The starting design was a 71-residue minibinder of three helices, set against a tetratricopeptide repeat protein from Glaesserella parasuis.

Target: MTLRKTLLSTLLLSFAIASNVYAETAEEKFNRAYQYIEQENYQVAFPLFKELAEQGVAQAQAILGLMYKEGDGVKQNYHQAFKWFQKAAEQGDKNAQLYLGFMYYDGEGVRQDYHQAAKWFQKAAEQGDVMAQNNLGVMYSDGQSVRQDYHQAVKWYQKRRNKGTHRLNLI

Starting binder: MDERELIRRIRGMSLEEMEEVAEELLELFNRALAPAFGADDEARRERWATRKLLAKVQFLIDLRRDREASA

Helix 3 supplied most of the interface. Its Trp48 lay against the target's Phe102, Tyr105 and Phe121, and its Phe59 among the target's Ala62, Ile63, Leu66, Asn95 and Tyr99, with salt bridges spaced along the helix. Helix 2 covered the region around the target's Val138 and Tyr157, while helix 1 reached the target's Glu40 and Tyr42. All structures and binding effects described here were computed, not measured. Each mutant was built on the best design so far, called the parent.

## Mutant 1: Phe29 to Ile, Gln58 to Leu

Phe29, on binder helix 2, had rested against the target's Asn134 and Val138, while Gln58, on helix 3, had no lasting partner. Changing them to Ile and Leu left an about equally good binder in the prediction, and the parent was kept.

Ile29 met the target's Met131 instead, and Leu58 only grazed Val130 and Met131. The pair seemed to trade one modest patch of packing for another.

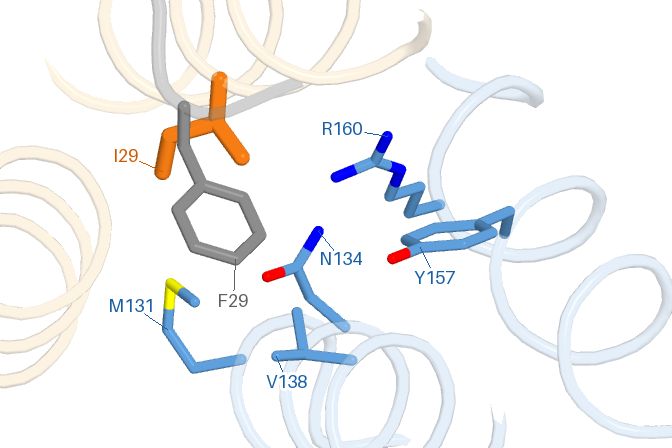
Phe29 to Ile, with the old side chain in gray, the new one in orange, and target residues including Met131, Asn134 and Val138 in blue. These views use one predicted model apiece and draw its polar contacts as dashes; the text follows the consensus of the predictions, so the two can differ.

## Mutant 2: Gly12 to Lys

Gly12, on binder helix 1, made no regular contact with the target. Should Lys replace it, the models suggested, the target would be held about as tightly, so the mutation was dropped.

Lys12 found no partner either, which probably explained the result. A few contacts appeared elsewhere without evident benefit.

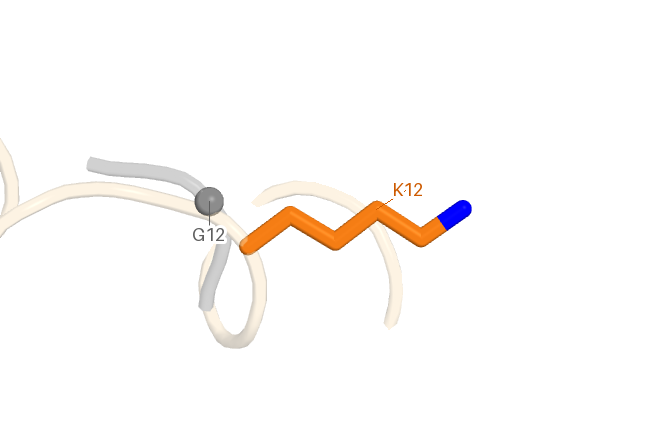
Gly12 to Lys, with no target residue near enough to be drawn.

## Mutant 3: Arg11 to Tyr, Lys56 to His, Leu63 to Ile

On binder helix 1, Arg11 had hydrogen-bonded to the target's Tyr42. On helix 3, Lys56 had formed a salt bridge with the target's Glu70, and Leu63 had touched its Tyr34, Gln59 and Ile63. Given all three mutations, the binder was predicted to bind better, and it became the parent.

Tyr11 lay against the target's Ile37 and Glu38. His56 contacted the target's Leu66 and Glu70 and made a backbone hydrogen bond to Tyr99, while the binder's Ile63 stayed with the target's Tyr34 and Ile63. Rings may have fitted these surfaces better than long, flexible charged chains, but no mutation could be credited individually.

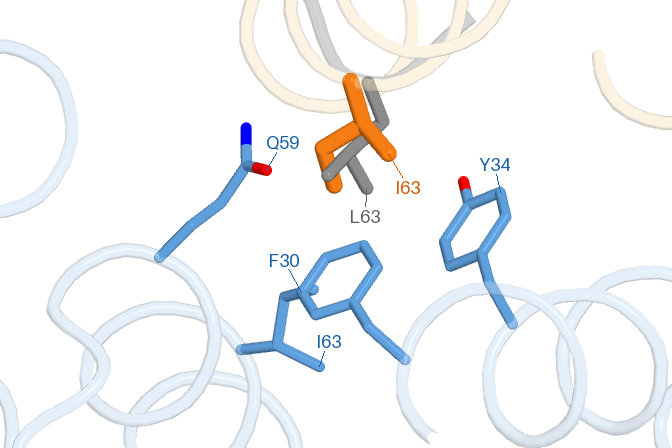
Binder Leu63 to Ile, beside the target's Phe30, Tyr34, Gln59 and Ile63.

## Mutant 4: Phe29 to Leu, Asp62 to Gln

The parent's Phe29 leaned on the target's Asn134, and Asp62, on helix 3, hydrogen-bonded to the target's Asn95. Modelling suggested that Leu and Gln here might render the binder less potent, and both were discarded.

Neither new residue held a contact. The binder also shifted, losing the bonds from its Arg8 and Trp48 to the target's Glu40 and Asp106. Since mutant 1 had tolerated losing Phe29, suspicion fell on the change at Asp62, although Leu need not behave like Ile.

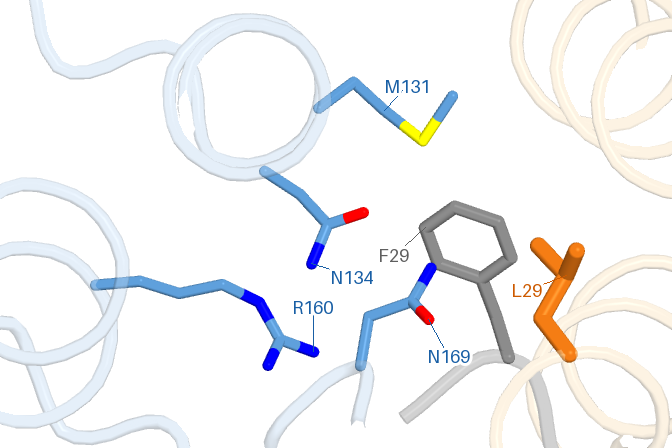
Phe29 to Leu, near the target's Met131, Asn134, Arg160 and Asn169.

## Mutant 5: Arg44 to Trp

Arg44, early in binder helix 3, only brushed the target's Asp142 in this parent. Our calculations indicated that Trp here was roughly neutral toward complex formation, and Arg stayed.

Trp44 settled against the target's Tyr105 and Val138. Little had apparently been given up, but the added packing brought no clear reward.

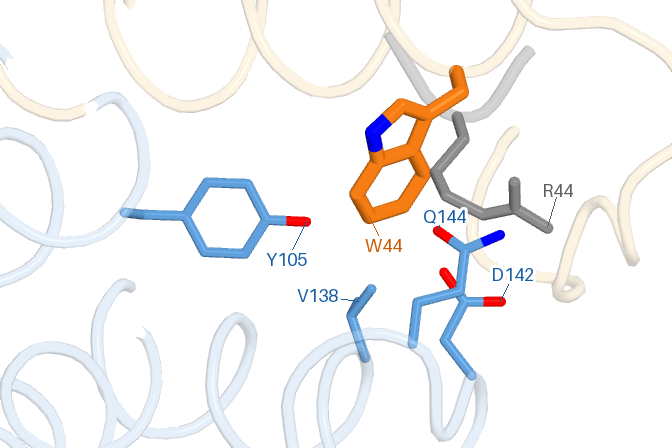
Arg44 to Trp, with the target's Tyr105, Val138, Asp142 and Gln144.

## Mutant 6: Leu33 to Ala, Arg51 to Ile

Leu33, on binder helix 2, made glancing contact with the target's Asn134, Val138 and Arg160. Arg51, on helix 3, lay against the target's Phe102 and Val138 and hydrogen-bonded to Asn134. The two mutations left a stronger predicted binder and were carried forward.

Ala33 had no consistent contact, whereas Ile51 sat against the target's Phe102 and Met131, and the binder's Gln58 also reached Met131. A compact hydrophobic residue plausibly suited these neighbors better than a charge, though the two mutations were never separated.

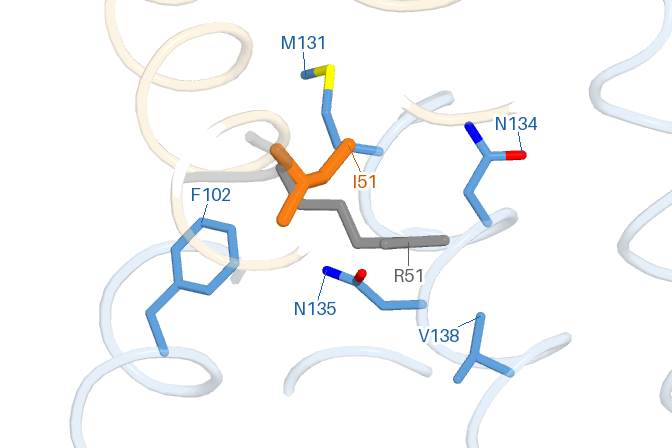
Arg51 to Ile, among the target's Phe102, Met131, Asn134, Asn135 and Val138.

## Mutant 7: Pro35 to Arg

Pro35, on binder helix 2, did not engage the target. If given Arg there, the binder was expected to bind better, and this mutant became the parent.

Arg35 did not engage the target either, so contacts did not explain the gain. Proline lacks the backbone hydrogen that helices use for bonding, and its removal may have steadied helix 2.

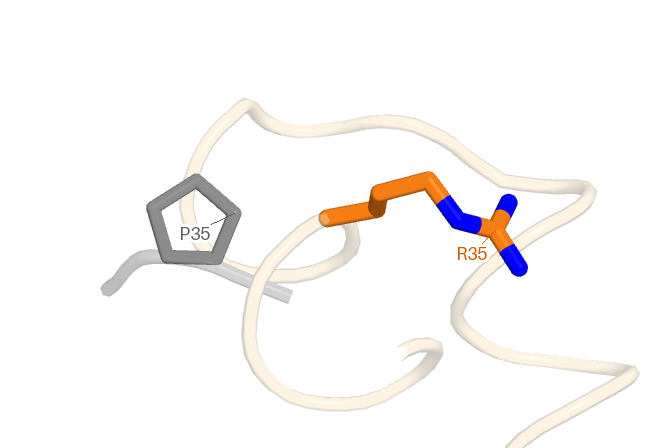
Pro35 to Arg, with the old binder laid onto the new pose and no target residue close enough to show.

## Mutant 8: Ile51 to Met, Leu60 to Ile

On binder helix 3, Ile51 now contacted the target's Met131 and Asn135, and Leu60 skimmed the target's Tyr34. In the models, these mutations appeared to render the binder about as potent as the parent, which was retained.

Met51 extended to the target's Phe102 and Asn134 as well, while Ile60 remained marginal. Position 51 seemed to accept either hydrophobic side chain.

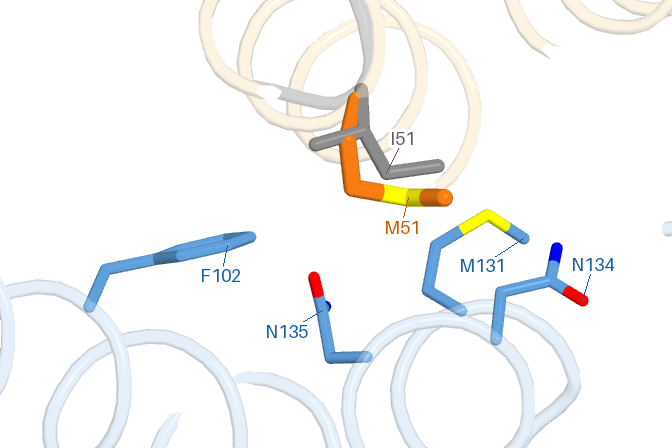
Ile51 to Met, facing the target's Phe102, Met131, Asn134 and Asn135.

## Mutant 9: Ile63 to Ser

The binder's Ile63, on helix 3, nestled against the target's Tyr34 and Ile63. Should Ser be adopted, the prediction ran, the target would be held far more weakly. It was rejected.

The binder could no longer be placed reliably, so no new contacts could be read. Leu and Ile had both served here, suggesting that this patch needed hydrophobic bulk that small, polar Ser could not provide.

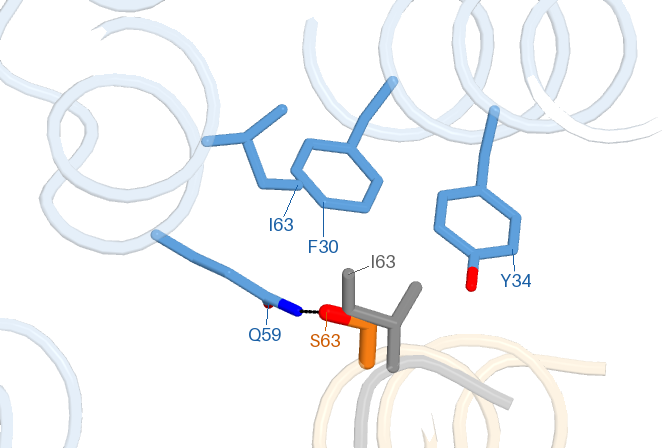
Binder Ile63 to Ser, with the target's Phe30, Tyr34, Gln59 and Ile63.

## Mutant 10: Arg44 to Trp

The parent had changed since mutant 5, but its Arg44 still only grazed the target's Asp142. Our calculations indicated that Trp neither favored nor disfavored complex formation appreciably, and it was not kept.

Trp44 rested on the target's Tyr105, and the binder's Ile51 regained the target's Phe102. Again, this looked like an exchange of minor contacts.

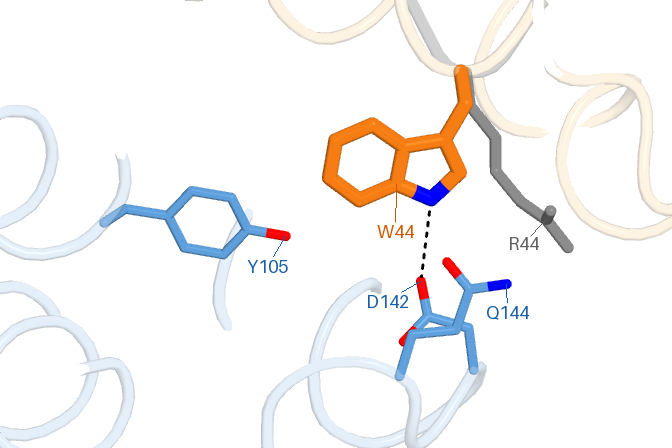
Arg44 to Trp, near the target's Tyr105, Asp142 and Gln144.

## Mutant 11: Phe37 to Pro, Arg67 to Gln, Ser70 to Gln

Phe37, on binder helix 2, lightly touched the target's Ser141 and Tyr157. Late in helix 3, Arg67 engaged the target's Asn31, Tyr34 and Glu38, and Ser70 just reached its Glu27. The three mutations left a weaker predicted binder and were set aside.

Pro37 lost touch with the target, and Gln67 kept only the hydrogen bond to Asn31. Gln70 bonded to the target's Glu27 and Asn31, apparently too little to offset the missing ring and the broken salt bridge to Glu38. The individual effects remained unresolved.

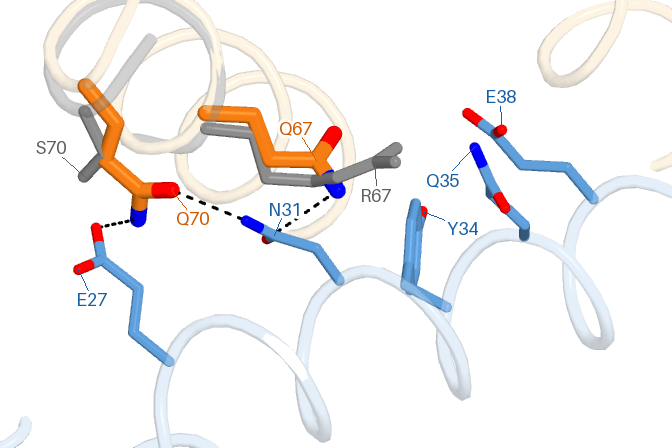
Arg67 to Gln and Ser70 to Gln, with target residues including Glu27, Asn31, Tyr34 and Glu38.

## Mutant 12: Asn30 to Leu

Asn30, on binder helix 2, had only a faint contact with the target's Ile171. With Leu adopted, the target was predicted to be held more tightly, giving a new parent.

Leu30 tucked against the target's Tyr157 and Leu168, and the binder's Ala33 and Phe37 also closed onto Tyr157. The hydrophobic side chain probably helped seat this whole stretch of helix.

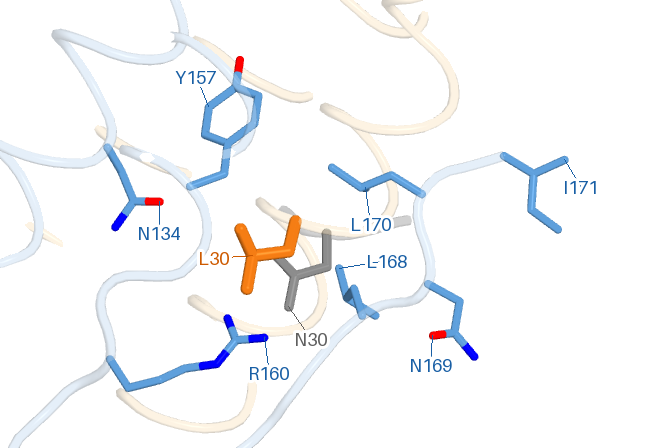
Asn30 to Leu, among target residues including Tyr157, Arg160, Leu168 and Ile171.

## Mutant 13: Arg4 to Lys, Arg44 to Trp

Arg4, on binder helix 1, scarcely reached the target's Glu70, while Arg44 now formed a salt bridge with the target's Asp142. Given both mutations, the binder was expected to bind far worse, and the parent stood.

Lys4 paired with the target's Glu70 and Asp72, but Trp44 merely brushed Asp142. The binder's Leu30, Ala33 and Phe37 all came away from the target's Tyr157. These losses likely outweighed the new charge pairs.

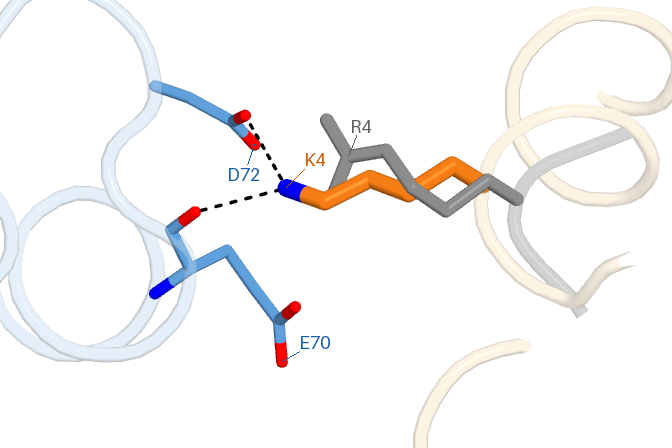
Arg4 to Lys, beside the target's Glu70 and Asp72.

## Mutant 14: Gly12 to Lys, Phe37 to Pro, Ser70 to Gln

The binder's Gly12 still had no partner, and its Ser70 hydrogen-bonded to the target's Glu27. Its Phe37 now sat among the target's Ser141, Tyr150, Ala153, Val154 and Tyr157. The models suggested that the mutations might render the binder less potent, so none was kept.

Lys12 gained a salt bridge to the target's Glu40, and Gln70 contacted its Glu27 and Asn31, but Pro37 retained only a trace of contact with its Tyr150. Vacating that pocket was the likeliest cost, although Ser70 to Gln had accompanied the proline both times.

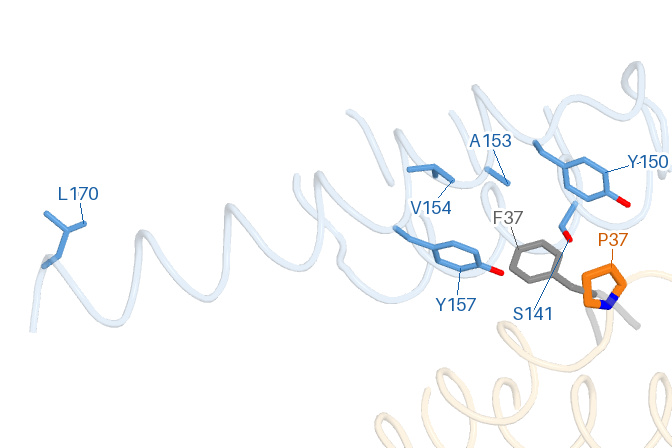
Phe37 to Pro, with target residues including Ser141, Tyr150, Val154 and Tyr157.

## Mutant 15: Arg44 to Trp

Here the binder's Arg44, salt-bridged to the target's Asp142, was changed alone. Our calculations indicated that Trp strongly disfavored complex formation, and Arg was retained.

Trp44 lay against Asp142 but could not pair with its charge. On helix 2, Leu30 and Ala33 lost the target's Tyr157, and Phe37 lost its Tyr150. This mutation was thus enough to account for mutant 13. Its neutrality in mutants 5 and 10 suggested that it became costly only once the parent had both the salt bridge and the closer helix 2 packing to lose.

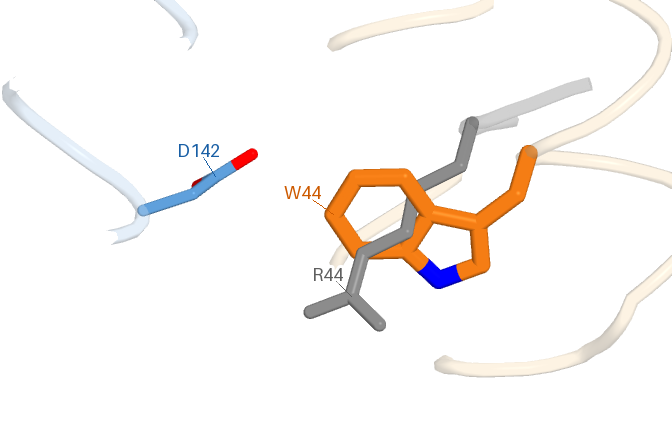
Arg44 to Trp, next to the target's Asp142.

## The final design

The best design was mutant 12: MDERELIRRIYGMSLEEMEEVAEELLELFLRAAARAFGADDEARRERWATIKLLAHVQFLIDIRRDREASA

It carried Arg11 to Tyr, Asn30 to Leu, Leu33 to Ala, Pro35 to Arg, Arg51 to Ile, Lys56 to His and Leu63 to Ile. It was predicted to bind far better than the start, with a confidently modelled interface.

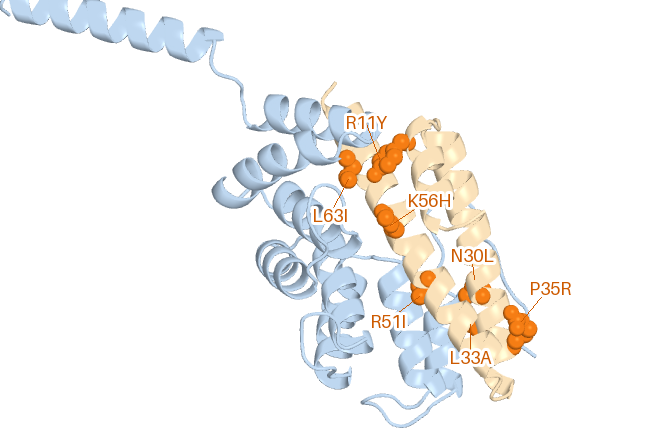
The final complex, with the target in pale blue, the binder in pale orange and the mutated side chains as orange spheres.

The predictions favored a hydrophobic face along binder helix 3: Trp48 against the target's Phe102 and Tyr105, Ile or Met at 51 against Met131, Phe59 beside Leu66 and Tyr99, and Ile or Leu at 63 against Tyr34. On helix 2 they favored Leu30 and Phe37 around the target's Tyr157, and Arg over Pro at 35. Tyr11, His56 and Ala33 were supported only in combinations. Polar contacts bordered this face, from the binder's Arg44 and Arg47 to the target's Asp142, Lys52 to Asp106, Asp62 to Asn95, and Arg67 to Asn31.

The predictions disfavored Ser at binder position 63, Trp in place of a salt-bridged Arg44, and combinations that removed Phe37, Asp62 or Arg67. New salt bridges from helix 1 did not rescue designs that had lost their packing around the target's Tyr157.